An antibody binding this site on a bacterial thioredoxin family protein must replace water on a largely polar surface. Helices present both positive and negative charges, while the loops between them expose backbone groups and a methionine. Burying a polar group costs energy unless the antibody supplies a suitable partner.

The target sequence is: MEIKVLGPGCAQCDRLEKELMEVMAETNTAADVEHIRDIKEIGKYGIMGTPALLINGEVKSVGSVPSRTKLIEWLNQAKG

The starting antibody Fv is: VH: EVQLEQSGAELMKPGASVKISCKATGYTFTDYHMEWIKQRPGHSLEWIGEIDPDSGKAYYNEKVKGKVTFTADASSNTAYMQLSSLTSEDSAVYYCARRDEAIDYWGQGTTLTVSS VL: DIELTQSPATLSVTPGDSVSLSCRASQSVMLELHWYQQKSHESPRLLIKYASTLESGIPSRFSGSGSGTDFTLSINSVETEDFGVYFCQQSFEEPLTFGGGTKLDIK

Structure prediction before any mutation:
Amino acid sequence: MEIKVLGPGCAQCDRLEKELMEVMAETNTAADVEHIRDIKEIGKYGIMGTPALLINGEVKSVGSVPSRTKLIEWLNQAKG
Amino acid sequence: EVQLEQSGAELMKPGASVKISCKATGYTFTDYHMEWIKQRPGHSLEWIGEIDPDSGKAYYNEKVKGKVTFTADASSNTAYMQLSSLTSEDSAVYYCARRDEAIDYWGQGTTLTVSS
Amino acid sequence: DIELTQSPATLSVTPGDSVSLSCRASQSVMLELHWYQQKSHESPRLLIKYASTLESGIPSRFSGSGSGTDFTLSINSVETEDFGVYFCQQSFEEPLTFGGGTKLDIK
């Protein structure tokens, strides 16, 4: 499972990373997590806002910190 | 359809506390953060903060530090905002609103009047 | 905090006119600029997200453009139901902030 967090390191980006790590610990999820902060690299994904969350190459959220319920749901779907 | 139903208007004295409720229907309550927004007459909309209704984690605008407390009750699909130590500056319409990237659904508003 | 400046404060028009409303940010918000309509005695309604994406159910006479610091909401052929106040809002950085609003009045 590959997880990417796209964002230049804003407060919402930090919140997303923190929430994601907490949910991964709670759900016993193993994943390669990469935070892409370089604006040029972020631009390659064609997203319209940050933070953005990608799981296995699929965009799950853009421009906000997802709820814990959504994070759990997406991680469990990706495990299966 | 998504609906956010807020509690009724409040008339309060300075120094009191008030709790405004926001009941959500038409969607899974814990799937989205709930925003709270203040609108005073003659002023713009002001973001107060948000709550994750599943975890109960709340995030506040620094300008309201110590004034506001958010809670949520997932069993009743209801979010709450408590305002303490009321002053005339707290007289406003308060909205709860759902965030799905942008703020896509708004409650009807709760008018708070603080008068001595 | 990111300040959003809307102009003009009031715009008086006749139904059928086409109008443009301006929102300027104190720093770049990229595309994270959203537009809301608030009619008298109503709550705000989302019109446009991410500068130019029309929200479902909003009439196609509404459109948005811009990026960075300069944004425009356009209404092609204003209808009587369009009178009210329009707000821009940025989600690039916390705290989320709103513009002061543009009131669209009947002439």
């Amino acid at each position: 499972m590959e997880i990417k967090v796209l964002g230049p390191g804003c407060a919402q980006c930090d919140r997303l990373e923190k929430e994601l790590m907490e949910v991964m610990a709670e759900t016993n999820t193993a994943a390669d997590v990469e935070h892409i902060r370089d604006i040029k690299e972020i631009g390659k994904y064609g997203i319209m806002g940050t933070p953005a969350l990608l799981i296995n190459g699929e965009v799950k959220s853009v421009g906000s910190v997802p709820s814990r319920t959504k994070l759990i749901e997406w991680l469990n779907q990706a495990k299966g | 359809e998504v609906q956010l139903e807020q509690s009724g208007a409040e008339l309060m004295k300075p120094g009191a506390s008030v709790k405004i409720s926001c009941k959500a229907t038409g969607y899974t309550f814990t799937d989205y953060h709930m925003e709270w927004i203040k609108q005073r007459p003659g002023h713009s909309l002001e973001w107060i903060g948000e709550i994750d209704p599943d975890s109960g984690k709340a995030y506040y605008n620094e300008k309201v530090k110590g004034k506001v407390t958010f809670t949520a009750d997932a069993s009743s699909n209801t979010a709450y905002m408590q305002l303490s130590s009321l002053t005339s500056e707290d007289s406003a319409v308060y909205y709860c609103a759902r965030r799905d990237e942008a703020i896509d659904y708004w409650g009807q508003g709760t008018t708070l009047t603080v008068s001595s | 905090d990111i300040e959003l400046t809307q102009s003009p404060a009031t715009l008086s028009v006749t139904p059928g006119d086409s109008v443009s409303l301006s929102c300027r940010a104190s720093q770049s918000v990229m595309l994270e600029l959203h537009w809301y309509q608030q009619k008298s005695h109503e709550s705000p309604r989302l019109l446009i997200k991410y500068a130019s994406t029309l929200e479902s159910g909003i009439p196609s006479r509404f459109s948005g453009s811009g990026s960075g610091t300069d944004f425009t909401l356009s209404i092609n052929s204003v209808e009587t139901e369009d009178f009210g106040v329009y707000f821009c809002q940025q989600s690039f950085e916390e705290p989320l902030t709103f513009g002061g609003g543009t009131k669209l009045d009947i002439k």

All structures and binding effects described here are inferred by computation, not observed in experiments. Numbering runs sequentially along each chain. Antibody residues are labelled heavy or light, and unlabelled residues belong to the target.

Initially, CDR-H1 lies along Ser67, Thr69 and Lys70, while CDR-H2 pairs charges with Arg15, Glu19, Glu22 and Arg68. CDR-H3 meets the stretch from Val62 to Ser64, and the light chain reaches Gln12 and the Met48 loop. Each mutant is compared with the parent sequence, meaning the best design so far.

Light Ser91→Trp, in CDR-L3, leaves the modelled interface about as good as before. The backbone hydrogen bond to Gln12 survives, and the indole adds contact with that residue. Neighbouring light residues reach Pro8 and Ala11, but heavy Thr30 loses a hydrogen bond to Thr69 and heavy His33 loses some contact with Val65. Gains and losses may cancel, and the parent sequence stays.

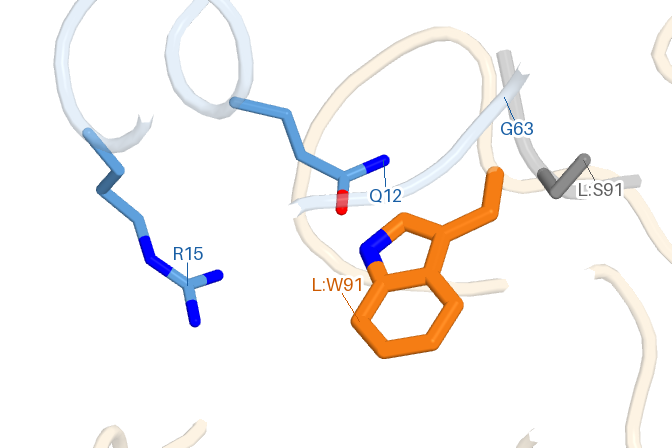
Light Ser91→Trp near Gln12, Arg15 and Gly63, with the old side chain gray, the new one orange and target residues blue. Throughout, dashed lines are the polar contacts of just the one model drawn; some don't hold up in repeat predictions, and the text doesn't count them.

A mutant combining heavy Thr30→Val and heavy Asp31→Val in CDR-H1 with heavy Lys57→Glu in CDR-H2 is expected to be a weaker binder. It cannot be placed reliably on the target, so its contacts are unknown. It removes a hydroxyl that bonded to Thr69 and puts an acid where lysine paired with Glu19 and Glu22. Either could hurt, but the three substitutions cannot be judged separately.

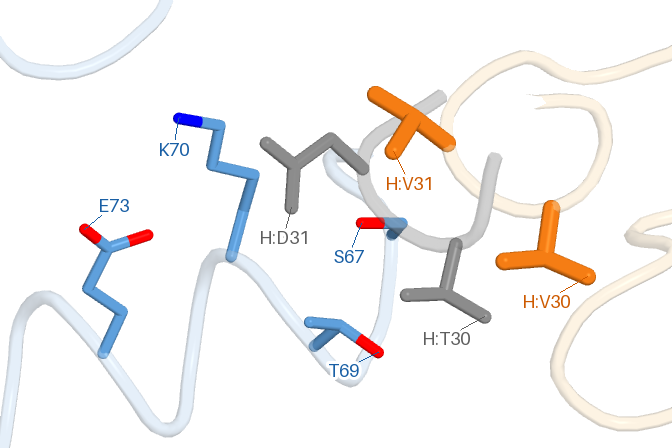
Heavy Thr30→Val and heavy Asp31→Val beside Ser67, Thr69, Lys70 and Glu73.

With heavy Ser55→Ala, in CDR-H2, predicted binding is essentially unchanged. Both small side chains only graze Arg68, so the hydroxyl seems to contribute little. Serine is retained.

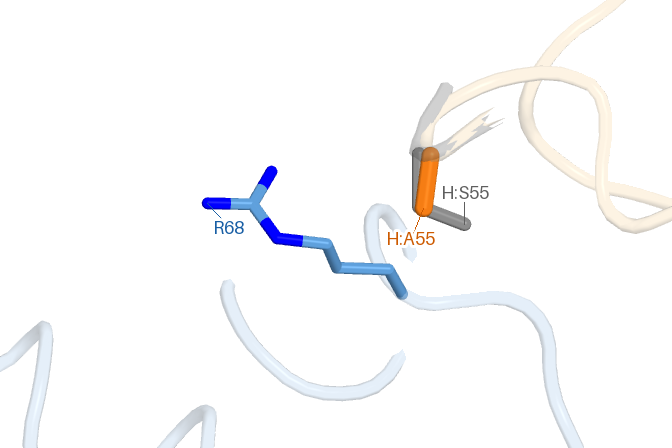
Heavy Ser55→Ala next to Arg68.

Light Leu31→Asn, in CDR-L1, makes the modelled interface deteriorate. Leucine rests against Met48, a natural pairing of nonpolar side chains. No dependable arrangement emerges for the mutant, but a polar amide is plausibly a poorer partner for methionine.

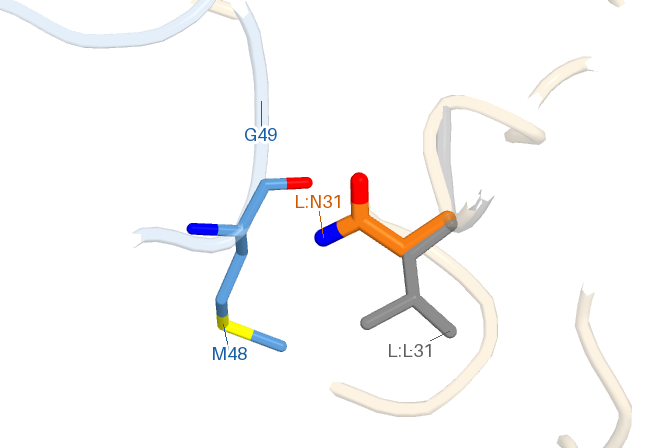
Light Leu31→Asn, overlaid on the parent's pose, near Met48 and Gly49.

Heavy Glu101→Trp, in CDR-H3, is expected to give a weaker binder. Glutamate lies against Val62, whereas the mutant's placement is uncertain. A nonpolar neighbour does not guarantee room for an indole, and crowding is one possible explanation.

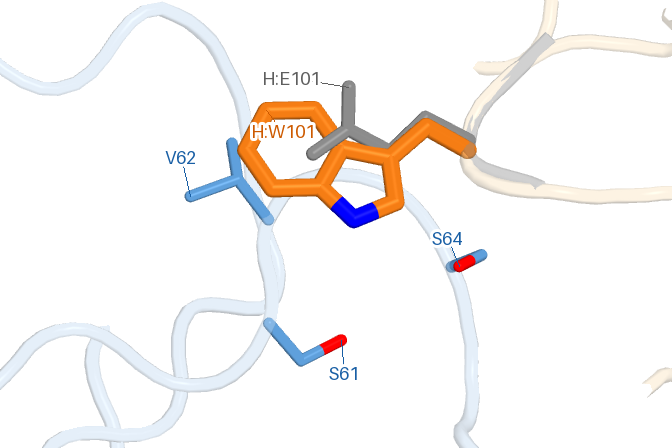
Heavy Glu101→Trp beside Ser61, Val62 and Ser64.

With heavy Asp31→Lys, the modelled interface improves. Aspartate sat near the like charge of Glu73. Lysine forms a salt bridge there, keeps the backbone bond to Ser67 and the contact with Lys70, and also touches Thr69. Nearby, heavy Tyr32 reaches Lys70 and heavy Asp54 gains hydrogen bonds to Thr69. Relief of repulsion probably contributes, and this mutant becomes the parent sequence.

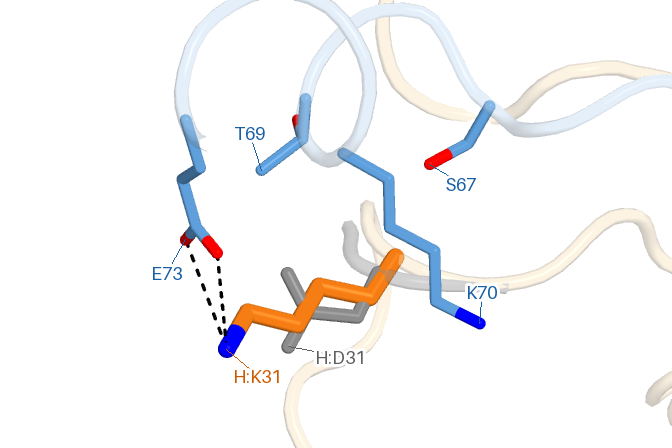
Heavy Asp31→Lys among Ser67, Thr69, Lys70 and Glu73.

Light Ser91→Gly is expected to make a stronger binder and is carried forward. The bond to Gln12 uses the backbone, so it needs no side chain. The contacts do not explain the gain, since heavy Thr30 and heavy Asp54 actually lose some interactions. Glycine's conformational freedom may help the loop settle.

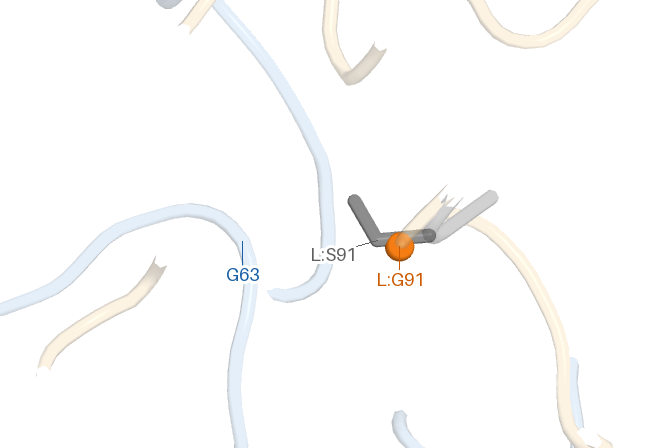
Light Ser91→Gly near Gly63.

After heavy Glu101→Gly, the modelled interface improves. In this parent, glutamate touches Val62 and bonds to its backbone; glycine instead bonds to Ser64 through its own backbone. Heavy Thr30 regains its bond to Ser67, heavy His33 meets Pro66, and heavy Asp54 again lies against Arg68. Taken with the tryptophan result, this suggests that less bulk lets CDR-H3 fit better. Glycine enters the parent sequence.

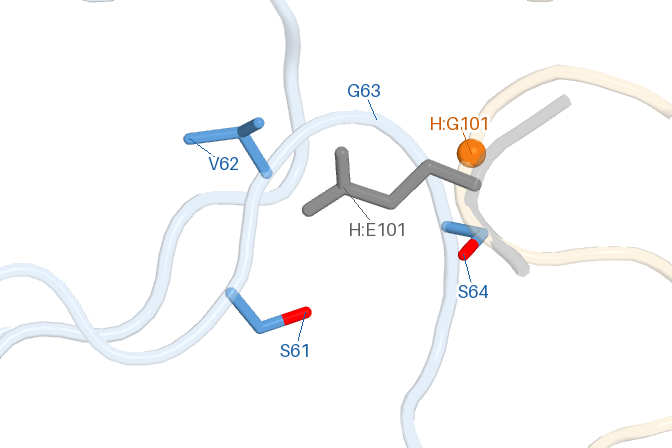
Heavy Glu101→Gly along Ser61, Val62, Gly63 and Ser64.

Heavy Asp54→Lys, in CDR-H2, is expected to produce a much weaker binder. Aspartate forms a salt bridge with Arg68 and hydrogen bonds with the side chain and backbone of Thr69. Lysine keeps only a contact with Arg68, now a like charge, and neighbouring heavy residues lose contact with Pro66, Ser67 and Lys70. The carboxylate appears to anchor this region.

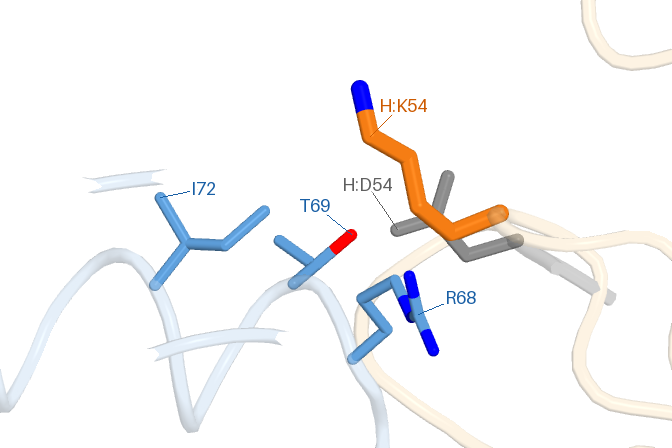
Heavy Asp54→Lys near Arg68, Thr69 and Ile72.

Heavy His33→Asn, in CDR-H1, makes little difference to the modelled interface and is not adopted. Asparagine preserves the hydrogen bond to the Val65 backbone while giving up the ring's contacts with Pro66 and Ser67. The bond may therefore matter more than the ring.

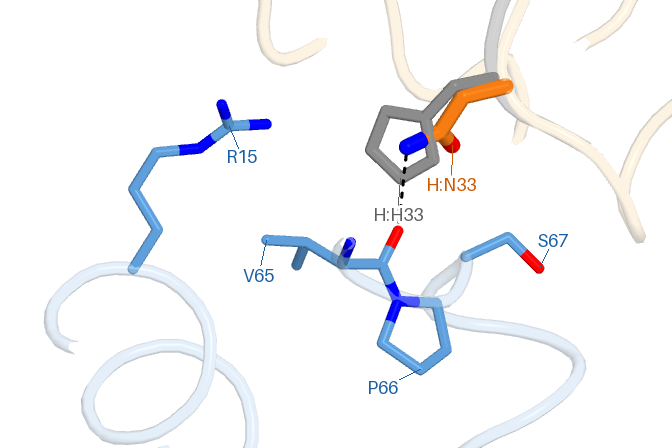
Heavy His33→Asn near Arg15, Val65, Pro66 and Ser67.

For heavy Thr28→Ser, also in CDR-H1, expected binding stays about level. Neither residue makes a lasting contact with the target, so removing a methyl group has little to disturb. The parent sequence stands.

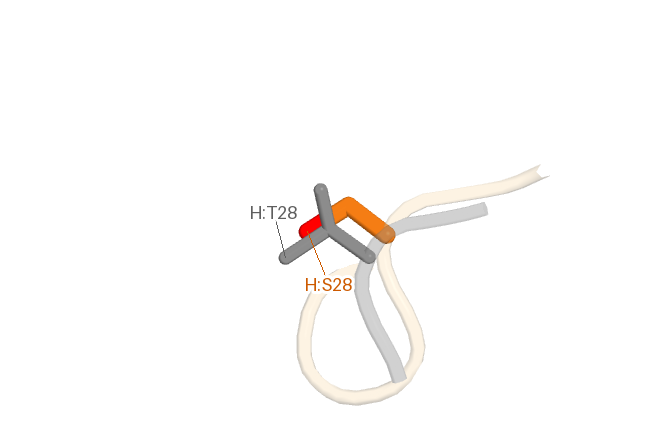
Heavy Thr28→Ser, with no target residue close enough to draw.

The modelled interface deteriorates sharply with heavy Arg99→Leu, in CDR-H3. Arginine donates hydrogen bonds to Gln12 and the Gly63 backbone while lying against Ser64. Leucine preserves only the Ser64 contact, and heavy Gly101 loses its bond to that residue. A hydrocarbon side chain presumably leaves these polar groups unsatisfied.

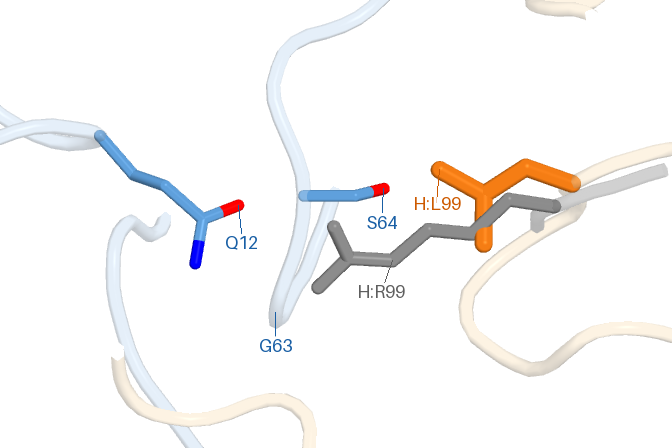
Heavy Arg99→Leu beside Gln12, Gly63 and Ser64.

With heavy Asp54→Asn, the antibody is expected to be a weaker binder. The amide still touches Arg68 and bonds to the Thr69 side chain, but the salt bridge and the bond to the Thr69 backbone disappear. Because the shape hardly changes, this points to the charge itself. Neutralizing it costs less than reversing it did.

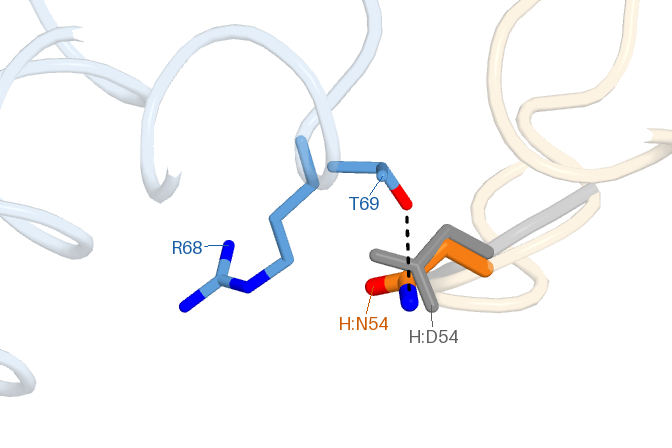
Heavy Asp54→Asn beside Arg68 and Thr69.

Light Gly91→Leu causes the modelled interface to deteriorate markedly. The backbone bond to Gln12 persists, yet light Glu32 loses a bond to Thr50, heavy Gly101 its bond to Ser64, and heavy His33 its contact with Pro66. Leucine may shift the surrounding loops. Size alone cannot be the rule, because tryptophan was tolerated in an earlier parent.

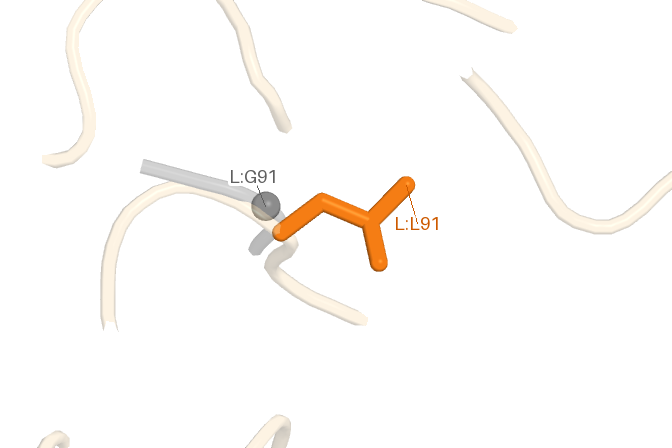
Light Gly91→Leu, with no target residue within drawing range.

Together, heavy Arg99→Gly, light Tyr50→Asn in CDR-L2 and light Glu94→Met in CDR-L3 are expected to give a far weaker binder. Glycine abandons arginine's contacts. Asparagine loses tyrosine's bond to the Val62 backbone and only brushes Met48. Methionine still touches Gln12 but cannot form glutamate's salt bridge with Arg15. New bonds from heavy His33 to Arg15 and heavy Asp100 to Ser64 apparently fail to compensate, though no substitution can be blamed alone.

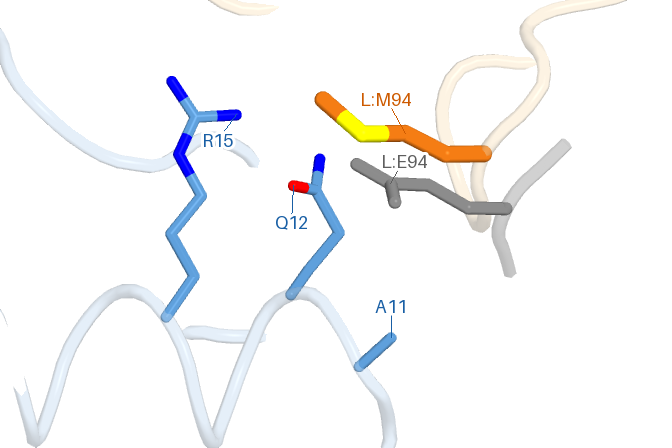
Light Glu94→Met near Ala11, Gln12 and Arg15.

When heavy Lys31→Ser and heavy His33→Asn are combined with light Glu32→Ser in CDR-L1, the modelled interface improves, giving a new parent sequence. Heavy Ser31 keeps the backbone bond to Ser67 and the Lys70 contact but loses the Glu73 salt bridge. Heavy Asn33 still bonds to Val65. Light Ser32 gives up glutamate's bonds to Thr50 and only skims that loop, while light Tyr50 gains contact with Val62.

These mostly lost contacts do not explain the gain. The asparagine was neutral alone, so the serines or the combination may be responsible. The Glu73 salt bridge is dispensable here, suggesting that removing the original aspartate may have been what mattered earlier.

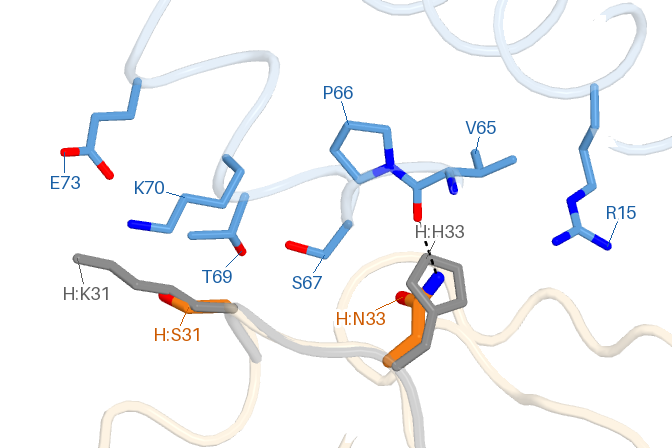
Heavy Lys31→Ser and heavy His33→Asn with Arg15, Val65, Pro66, Ser67, Thr69, Lys70 and Glu73.

Heavy Ser55→Asp is expected to yield a weaker binder. Like the parent's serine, aspartate touches Arg68, but it forms no salt bridge and brings negative charge near Glu19. Heavy Asp54 loses its bond to the Thr69 backbone, and heavy Lys57 loses some contact with Glu19. Repulsion would explain why an acid fares worse than alanine did.

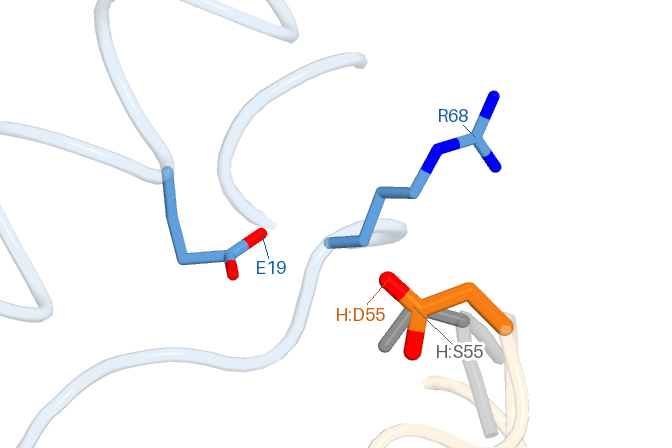
Heavy Ser55→Asp near Glu19 and Arg68.

On making heavy Thr30→Glu, the modelled interface deteriorates. Glutamate keeps the backbone bond to Ser67 and touches Thr69, but threonine's side-chain and backbone bonds to Thr69 are gone. The short hydroxyl side chain probably suits this spacing better.

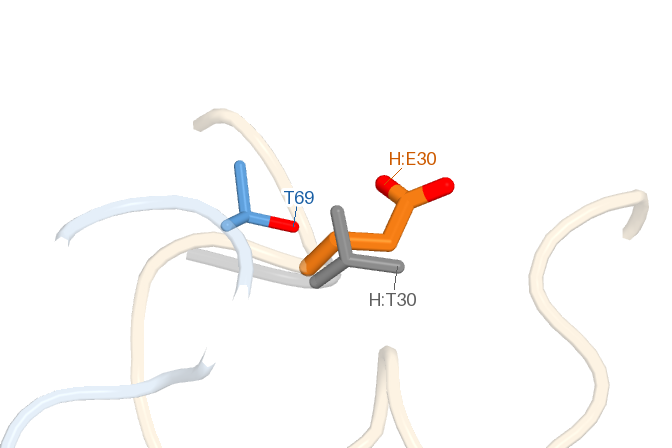
Heavy Thr30→Glu next to Thr69.

The best design overall carries heavy Asp31→Ser, heavy His33→Asn, heavy Glu101→Gly, light Glu32→Ser and light Ser91→Gly. It is expected to be a much stronger binder than the starting antibody, and its interface is modelled with confidence.

Its sequence is: VH: EVQLEQSGAELMKPGASVKISCKATGYTFTSYNMEWIKQRPGHSLEWIGEIDPDSGKAYYNEKVKGKVTFTADASSNTAYMQLSSLTSEDSAVYYCARRDGAIDYWGQGTTLTVSS VL: DIELTQSPATLSVTPGDSVSLSCRASQSVMLSLHWYQQKSHESPRLLIKYASTLESGIPSRFSGSGSGTDFTLSINSVETEDFGVYFCQQGFEEPLTFGGGTKLDIK

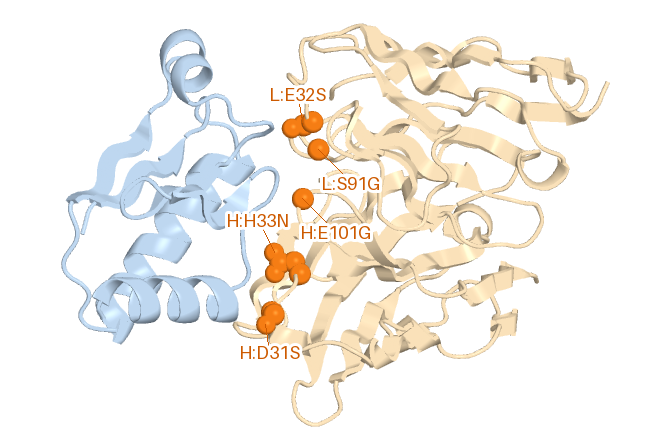
The final complex, with the target pale blue, the antibody pale orange and side chains that differ from the start as orange spheres.

For this target, the predictions favor precisely placed polar partners. The clearest are an acid at heavy 54 for Arg68 and Thr69, and arginine at heavy 99 for Gln12 and Gly63. They also favor threonine at heavy 30 and a nonpolar residue at light 31 against Met48. Heavy Lys57 facing Glu19 and Glu22, light Glu94 facing Arg15, and light Tyr50 beside Met48 and Val62 look worth keeping, though they were changed only in combinations. Heavy Glu50, heavy Asp52 and heavy Tyr59 make contacts but remain untested.

Around these anchors, the predictions favor glycine at heavy 101 and light 91, and accept histidine or asparagine at heavy 33. Serines at heavy 31 and light 32 are supported only as part of a combination. The choices to avoid are acids at heavy 30, 31 and 55, a positive charge at heavy 54, tryptophan at heavy 101, and leucine at heavy 99 or light 91.